Scientist: A histidine on one of the target's loops faces a row of aspartates on our 66-residue minibinder. The target is a Streptomyces protein containing a resolvase/invertase-type recombinase catalytic domain.

Its sequence is: MTTPPPLAFIYDRNVIQSTQHLDMRLTGCRNYADRHGWVVADQWIDLGDDALEEARPRFGALLEIMRREAPFRPVICLVHNWSRLAHDGGLRSALQTRVALAGGYCATTFDESDERSHAVLVGRGDA

The starting binder is: GFALAEDISRRPGVEEGFRDRARYLSEKEFRDFADDLYDEGLITRRELRELKRNFHRLQAYFRARA

Predicted starting complex, target first:
Amino acid sequence: MTTPPPLAFIYDRNVIQSTQHLDMRLTGCRNYADRHGWVVADQWIDLGDDALEEARPRFGALLEIMRREAPFRPVICLVHNWSRLAHDGGLRSALQTRVALAGGYCATTFDESDERSHAVLVGRGDA
Amino acid sequence: GFALAEDISRRPGVEEGFRDRARYLSEKEFRDFADDLYDEGLITRRELRELKRNFHRLQAYFRARA
Repeated sequence: MTTPPPLAFIYDRNVIQSTQHLDMRLTGCRNYADRHGWVVADQWIDLGDDALEEARPRFGALLEIMRREAPFRPVICLVHNWSRLAHDGGLRSALQTRVALAGGYCATTFDESDERSHAVLVGRGDA
Repeated sequence: GFALAEDISRRPGVEEGFRDRARYLSEKEFRDFADDLYDEGLITRRELRELKRNFHRLQAYFRARA
């Protein structure tokens, strides 16, 4: 028992006051992780203006923990869909790169992931 | 015009900070915000398009009215 199961870090953001869709998305992420045998670490949610700003303080907190776990097990930033990172492709890619540099990859509940891109990003960043 | 943006700013479920976001967000951030309004069903696709197309004039309008 030297390799624990993958650890899923659920991320979402909510720019609007309504929590109904947020709750549904979070439940979807937990069910997805369960179906894949991933252990859910916790959930990190950026709210309001924080959800729109590049800083994303809760995302940053997620990355700190992900870095500590990455040497010991696969670590996954799990989102409902890609727009939970950002609608803008450039900003989304920047956030995905931060996850890759932390040692993990991003996945959605629609069976999408950037795992194949991880080795390219990390390999080029190791020089 | 401005009438659309004023109407949107009063809709239930839209953040009370709609005007402040229109004033202060970069275009990229505002487009992201507007896309989320559409995904949540708070504006129509036509309204989304109008907000995106008119962002700079909208921003000037709300900044002048601050």

Colleague: That is the target's His87, and the aspartates lie along the binder's third helix. All structures and outcomes here are computed, not measured. Each variant is built on and compared with the reference, the best design so far.

Scientist: Binder Asp39, in helix 3, only grazes target Ser83 and His87. If D39E were adopted, would it be worth keeping?

Colleague: Yes, predicted binding improves greatly, and this becomes the reference. Glu39 hydrogen-bonds to target Asn81, Ser83 and His87, rests against that histidine and forms a salt bridge with Arg84. The extra methylene probably brings the same charge within reach of these partners.

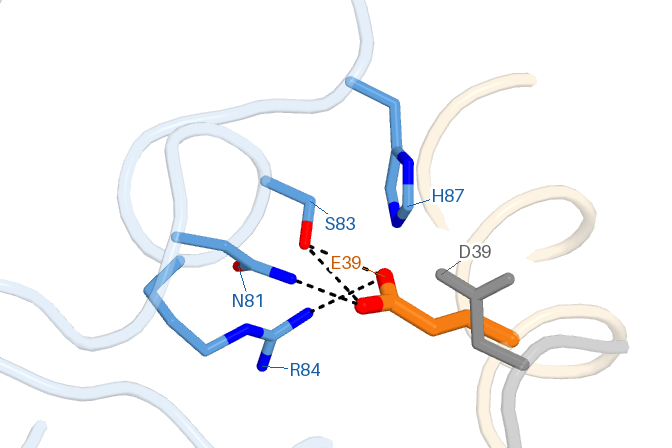
D39E is shown with target Asn81, Ser83, Arg84 and His87, with the old side chain gray, the new one orange and target residues blue. Here and below, any dashes link polar atoms that lie close in one sampled model; the description keeps to bonds found in a majority of the models.

Scientist: Binder Asp32, in the same helix, pairs with target Arg13 and lies against His87, hydrogen-bonding to its backbone. Would D32R be a step backward?

Colleague: Yes, predicted binding worsens sharply, and the binder cannot be placed reliably. In this background, trading a salt bridge for a positive charge near Arg13 may be too costly.

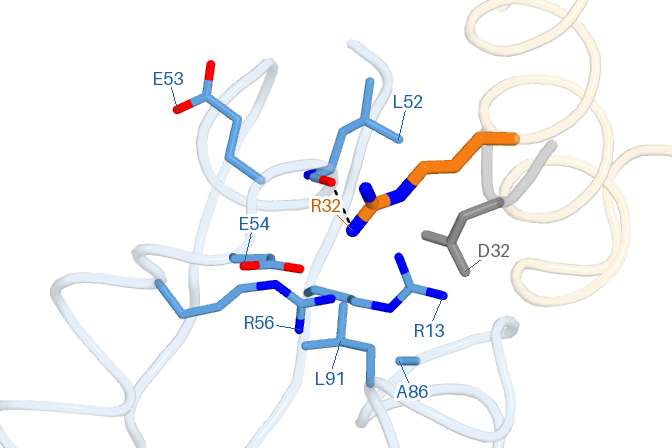
D32R is shown among target residues including Arg13, Leu52, Glu54 and Arg56.

Scientist: Binder Glu39 holds the polar cluster around target Arg84, while its neighbour Glu40 touches target Ile16, hydrogen-bonds to His21 and pairs with Arg25. Give me a call on E39F+E40D: keep, cut, or indifferent?

Colleague: Cut; computed binding is far worse, and the complex is uncertain. Phenylalanine cannot replace those polar bonds, and aspartate may be too short at 40, but their effects cannot be separated.

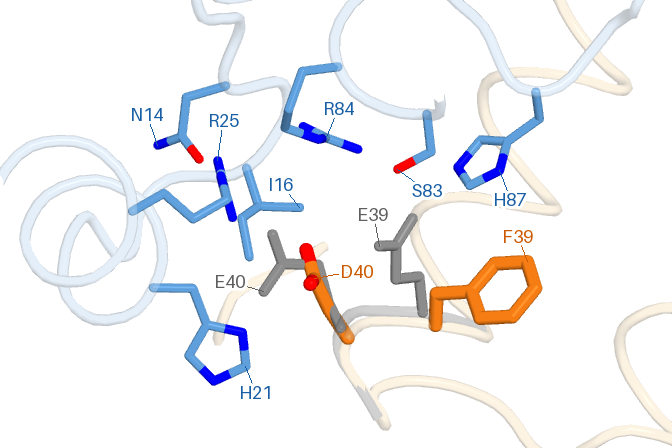
E39F+E40D is shown with target Ile16, His21, Arg25, Arg84 and His87.

Scientist: Binder Phe33, also in helix 3, lies against target Val15 and Leu52. Can you help me understand how F33M affects recognition?

Colleague: Predicted recognition suffers, so phenylalanine stays. Met33 keeps Leu52 but loses Val15, suggesting that a broad ring spans these hydrophobic residues better than a thin, flexible chain.

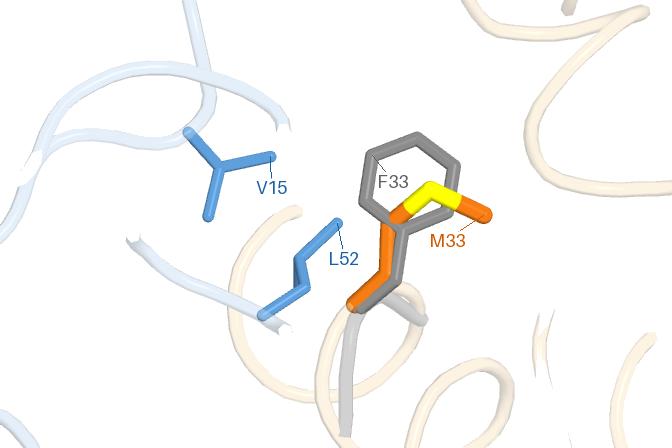
F33M is shown with target Val15 and Leu52.

Scientist: Binder Asp35, in helix 3, leans on target His87. How does D35T fare against the reference?

Colleague: It fares worse in the prediction and is dropped. Thr35 still touches His87, but binder Glu39 loses its hydrogen bonds to Asn81 and His87 and its salt bridge with Arg84. Threonine branches close to the backbone and may disturb the helix that positions Glu39 one turn away.

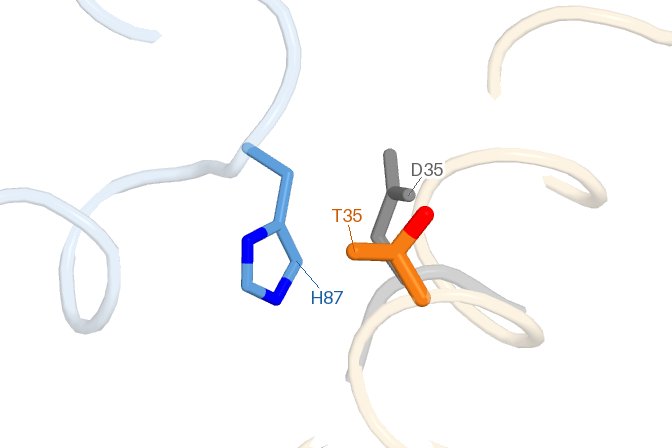
D35T is shown beside target His87.

Scientist: Binder Arg21, in helix 2, pairs with target Asp49, touches Leu52 and hydrogen-bonds to the Val15 backbone. In helix 3, binder Glu29 skims target Leu52 and Glu53, and binder Glu39 holds its polar cluster. Is binding enhanced by R21L+E29N+E39K?

Colleague: No, predicted binding is greatly diminished, with no dependable arrangement of the complex. Leucine cannot make Arg21's polar bonds, and lysine would bring positive charge toward target Arg84. Either could contribute, though no change is isolated.

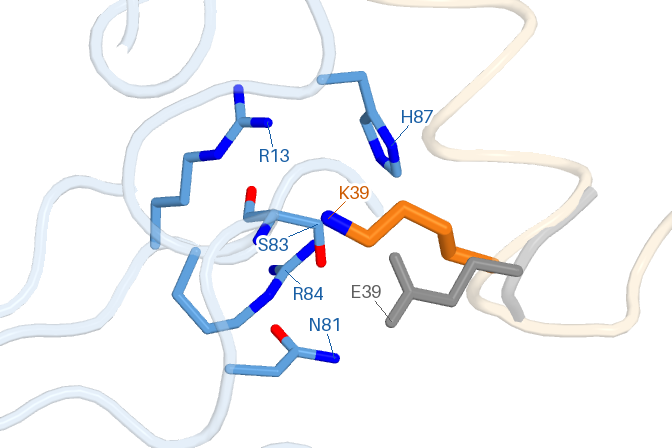
E39K is laid onto the earlier design's pose, near target Asn81, Ser83, Arg84 and His87.

Scientist: In a binder loop, Gly13 brushes target Ile16 and Gln17, and the binder's Glu16 touches and hydrogen-bonds to Gln17. Lys28, in binder helix 3, meets target Asp88. Would G13L+E16T+K28R be worth keeping?

Colleague: No, modelled binding declines. Arg28 adds a salt bridge with Asp88, but Thr16 touches Gln17 without the hydrogen bond, and Leu13 hardly reaches target Ile16 and Ser18. The new charge pair apparently does not cover the combination's costs.

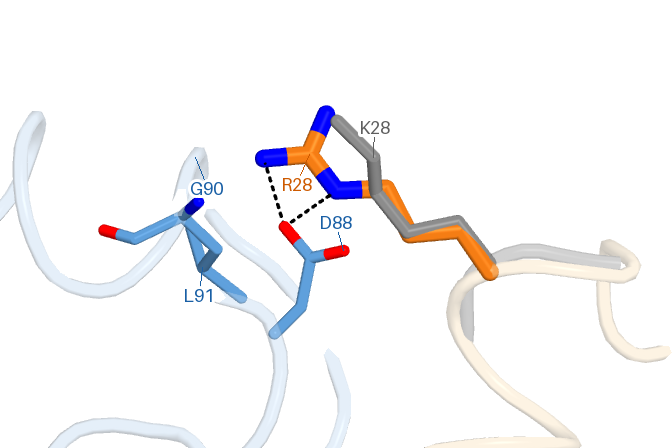
K28R is shown with target Asp88, Gly90 and Leu91.

Scientist: Binder Ala3, in helix 1, has no lasting contact with the target. Would A3E be a step backward?

Colleague: No, the prediction is more like standing still, so alanine stays. Glu3 makes no lasting contact either, which probably explains it, although binder Glu16 loses some contact with target Gln17.

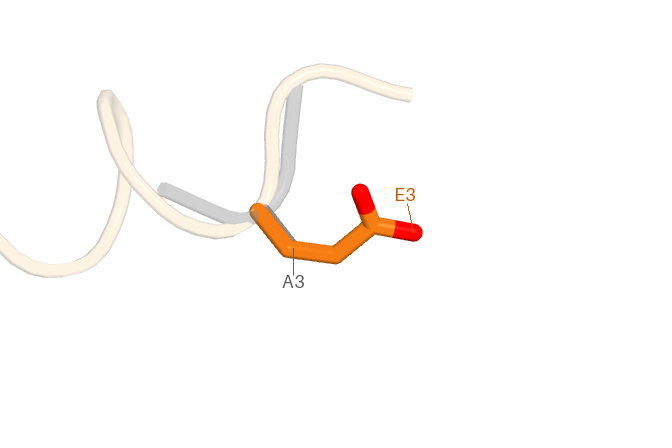
A3E is shown with no target residue close enough to draw.

Scientist: Binder Tyr24, in helix 2, has no regular target partner. Binder Glu29 skims target Leu52 and Glu53, and binder Phe33 spans target Val15 and Leu52. Your call on Y24R+E29L+F33Y: keep, cut, or indifferent?

Colleague: Keep; predicted binding improves, and all three enter the reference. Arg24 forms a salt bridge with target Asp49, Leu29 meets target Leu91, and Tyr33 preserves both ring contacts. Added charge pairing and hydrophobic contact plausibly outweigh binder Asp20 now sitting near the like-charged Asp49, but no single change can take the credit.

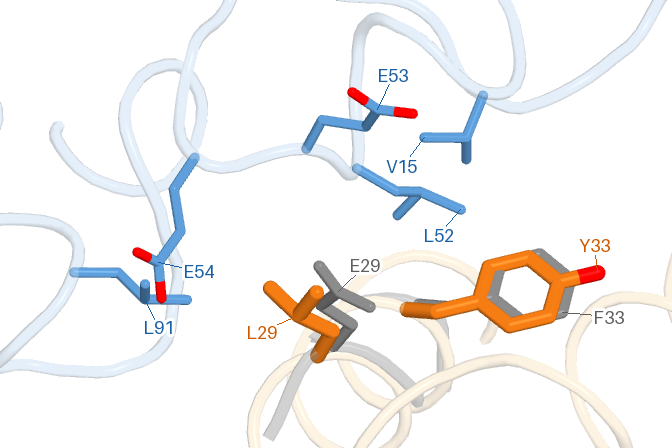
E29L+F33Y is shown with target Val15, Leu52, Glu53 and Leu91.

Scientist: Binder Asp32 now pairs with target Arg13, hydrogen-bonds to the His87 and Asp88 backbones, and touches His87 and Leu91. Binder Asp35 also touches His87. What does D32E+D35E do to recognition?

Colleague: Predicted recognition looks essentially the same, so the reference stands. Glu32 keeps the salt bridge and backbone bonds, and Glu35 still meets His87. Binder Lys28 gains a salt bridge with Asp88, while binder Glu39 loses its hydrogen bond to His87. The longer acids seem to fit, with gains and losses cancelling.

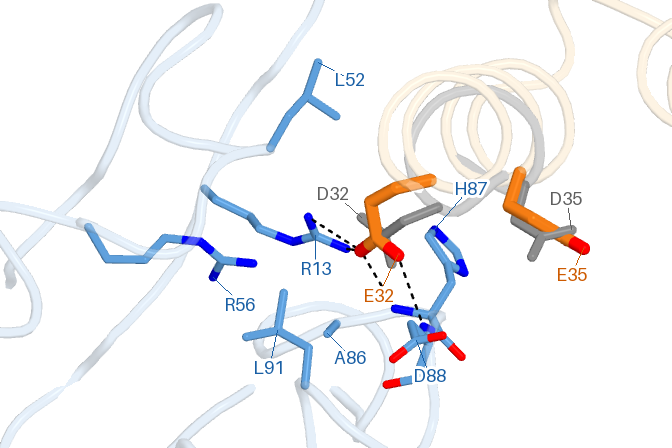
D32E+D35E is shown with target Arg13, Leu52, Ala86, His87 and Asp88.

Scientist: Binder Arg21 engages target Val15, Asp49 and Leu52, and binder Asp35 rests on target His87. How does R21Y+D35N fare?

Colleague: It is predicted to fare far worse. Tyr21 only brushes Val15, with the salt bridge and backbone bond gone. Asn35 still touches His87, though binder Asp36 no longer lies against it. Losing arginine's polar bonds is a likely cause, but removing the charge at 35 may matter too.

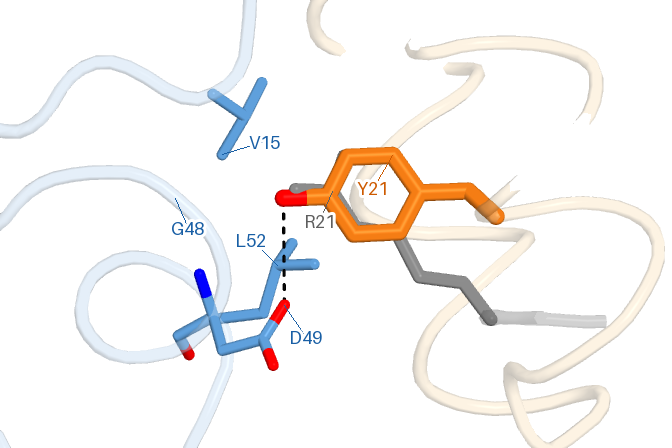
R21Y is shown with target Val15, Gly48, Asp49 and Leu52.

Scientist: Binder Asp32 links target Arg13 to the His87 loop. In the binder's loops, Gly13 skims target Ile16 and Gln17, and Leu42 sits against that isoleucine. Is binding enhanced by G13L+D32S+L42I?

Colleague: No, computed binding is essentially unaltered, and none is carried forward. Leu13 remains peripheral and Ile42 keeps the Ile16 contact. Ser32 loses the aspartate's bonds, but binder Asp36 takes over target Arg13 and binder Lys28 pairs with target Asp88. Neighbours may therefore compensate for a missing acid at 32.

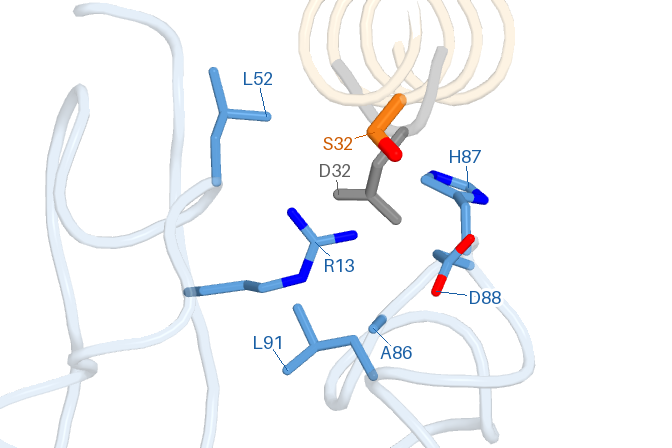
D32S is shown with target Arg13, Leu52, His87 and Asp88.

Scientist: Binder Asp36, in helix 3, touches target Val15, pairs with Arg84 and hydrogen-bonds to His87. Binder Glu16 now only grazes target Gln17, and binder Leu42 meets target Ile16. Would E16R+D36E+L42Y be worth adopting?

Colleague: No, expected binding declines. Glu36 keeps those partners and adds a salt bridge with target Arg13, Arg16 grazes Gln17, and Tyr42 still meets Ile16. The contacts do not explain the decline.

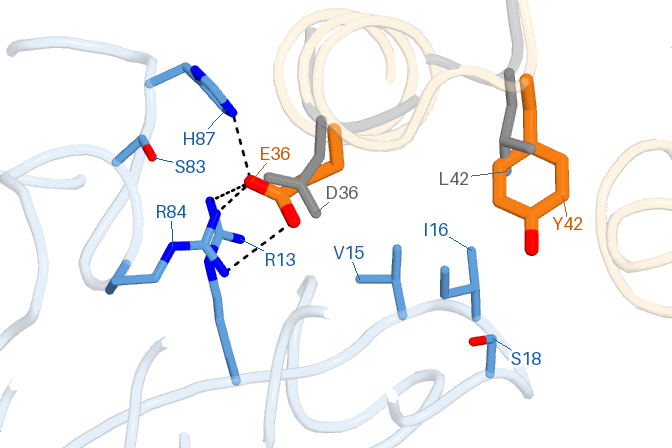
D36E+L42Y is shown with target Arg13, Val15, Ile16, Arg84 and His87.

Scientist: Neither binder Ser9, in helix 1, nor Glu27, in helix 3, consistently touches the target. Would S9A+E27P be a step backward?

Colleague: No, predicted binding stands about still, and the reference is unchanged. Neither new residue engages the target. Proline often disrupts helices, but may be tolerated this near the start of one.

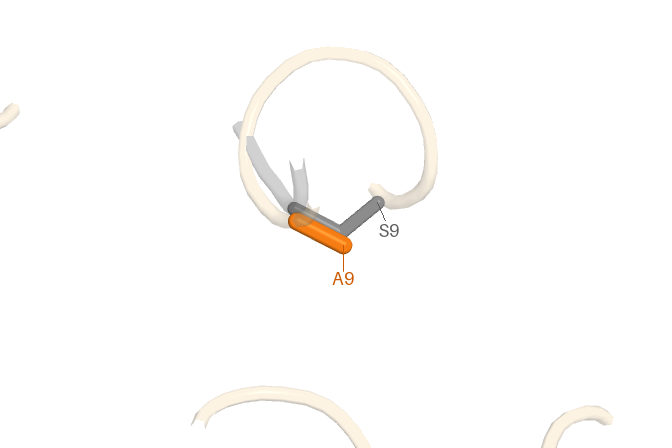
S9A is shown with no target residue near enough to include.

Scientist: Binder Lys28 lies against target Asp88 and Leu91, and binder Tyr33 against target Val15 and Leu52. Is K28W+Y33K a keep, a cut, or indifferent?

Colleague: Cut; predicted binding worsens greatly, leaving no trustworthy placement. Lysine would put a charge on a hydrophobic patch, and tryptophan might crowd the Asp88 loop, though both explanations are inferences.

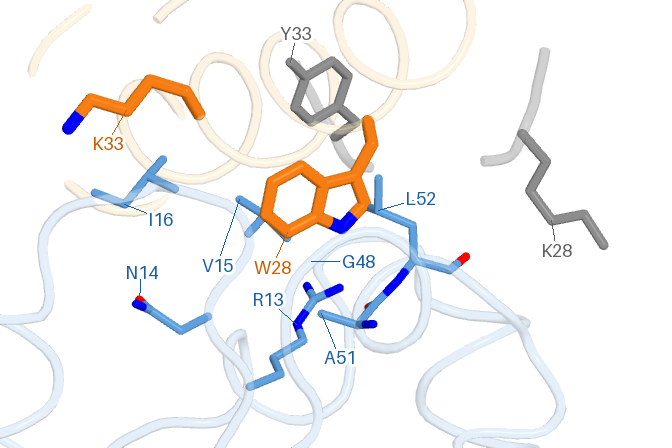
K28W+Y33K is laid onto the earlier design's pose, with target residues including Val15, Ile16 and Leu52.

Scientist: Binder Asp32 still holds target Arg13 and the His87 and Asp88 backbones, while binder Tyr38, in helix 3, has no stable target contact. How does D32R+Y38H affect recognition?

Colleague: Modelled recognition improves, making this the reference. Arg32 forms salt bridges with target Glu54 and Asp88, lies along Leu52 and hydrogen-bonds to its backbone. Binder Asp36 picks up target Arg13, and binder Leu29 settles against target Leu52 and Glu53. His38 has no stable contact.

D32R alone is far worse in the earlier background, so context seems decisive. Replacing nearby binder Glu29 with leucine may free arginine to reach the target's acids, but the changes at 24, 33 or 38 could also be responsible.

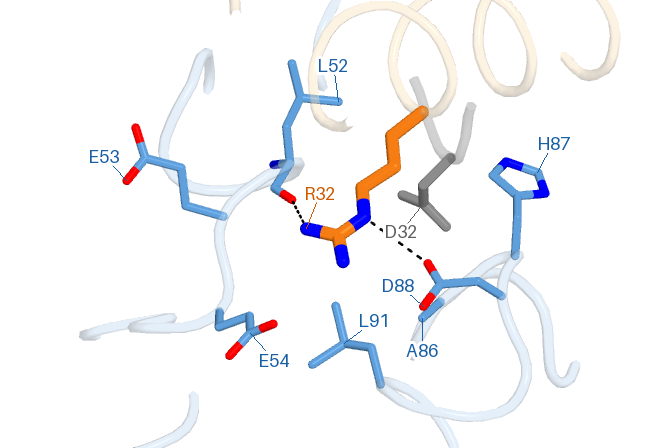
D32R is shown with target Leu52, Glu54, His87 and Asp88.

Scientist: With binder Leu29 against target Leu52 and Glu53, and binder Asp35 against target His87, how does L29I+D35Y fare?

Colleague: Far worse in the prediction, and the binder's position is unresolved. Isoleucine's branch near the backbone may suit the helix poorly, and tyrosine may be too bulky beside His87. Neither is tested alone, and neither is kept.

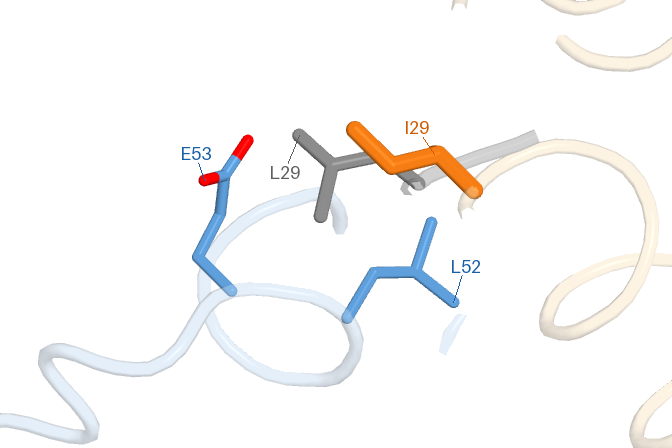
L29I is shown with target Leu52 and Glu53.

Scientist: Binder Arg21 and Arg24 both pair with target Asp49, and Arg21 also bonds to the target's Val15 backbone. Is binding enhanced by R21M+R24K?

Colleague: No, predicted binding is diminished, so both arginines stay. Lys24 preserves its salt bridge, but Met21 makes only glancing contact with Val15 and Asp49. That points to position 21, without proving it, since methionine offers length but neither charge nor hydrogen-bond donors.

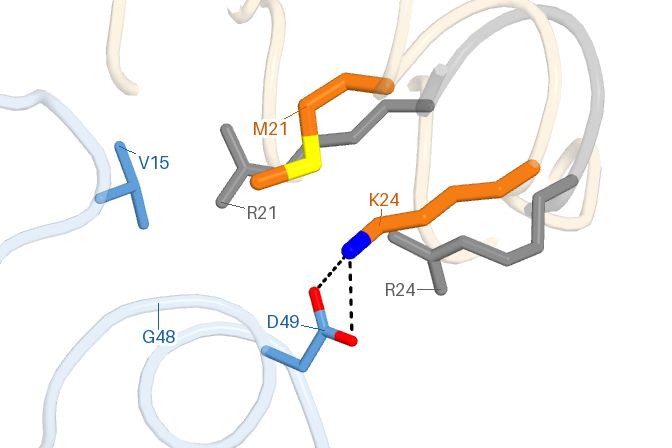
R21M+R24K is shown with target Val15, Gly48 and Asp49.

Scientist: Which design comes out best overall?

Colleague: The one carrying Y24R+E29L+D32R+F33Y+Y38H+D39E. It is predicted to bind far better than the start, and its interface is modelled with confidence.

Its sequence is: GFALAEDISRRPGVEEGFRDRARRLSEKLFRRYADDLHEEGLITRRELRELKRNFHRLQAYFRARA

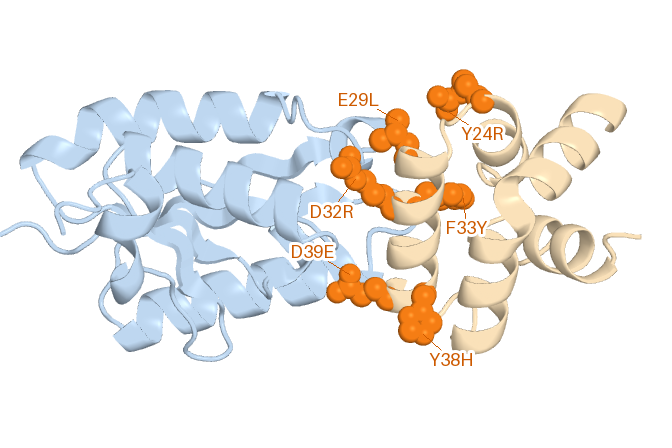
The whole final complex is shown with the target pale blue, the binder pale orange and side chains that differ from the start as orange spheres.

Scientist: So what does this target want from a binder?

Colleague: The predictions favor an acidic face on helix 3. Binder Glu39 has the clearest support, being long enough to reach target Asn81, Ser83, Arg84 and His87. Around it, binder Asp36 pairs with target Arg13 and Arg84, binder Glu40 with target His21 and Arg25, and an acid at 35 rests on His87.

They also favor arginines at binder positions 21 and 24, facing target Asp49. For close packing, they prefer an aromatic ring at 33 across target Val15 and Leu52, leucine at 29 beside Leu52, and leucine or isoleucine at 42 against target Ile16. Position 32 depends on its surroundings: an acid can pair with target Arg13, or arginine can reach target Glu54 and Asp88 while binder Asp36 covers Arg13.

The predictions argue against shortening Glu39, removing the ring at 33 or placing threonine at 35. With less certainty, because those changes come in combinations, they also disfavor replacing Arg21 or putting a hydrophobic or positive side chain at 39.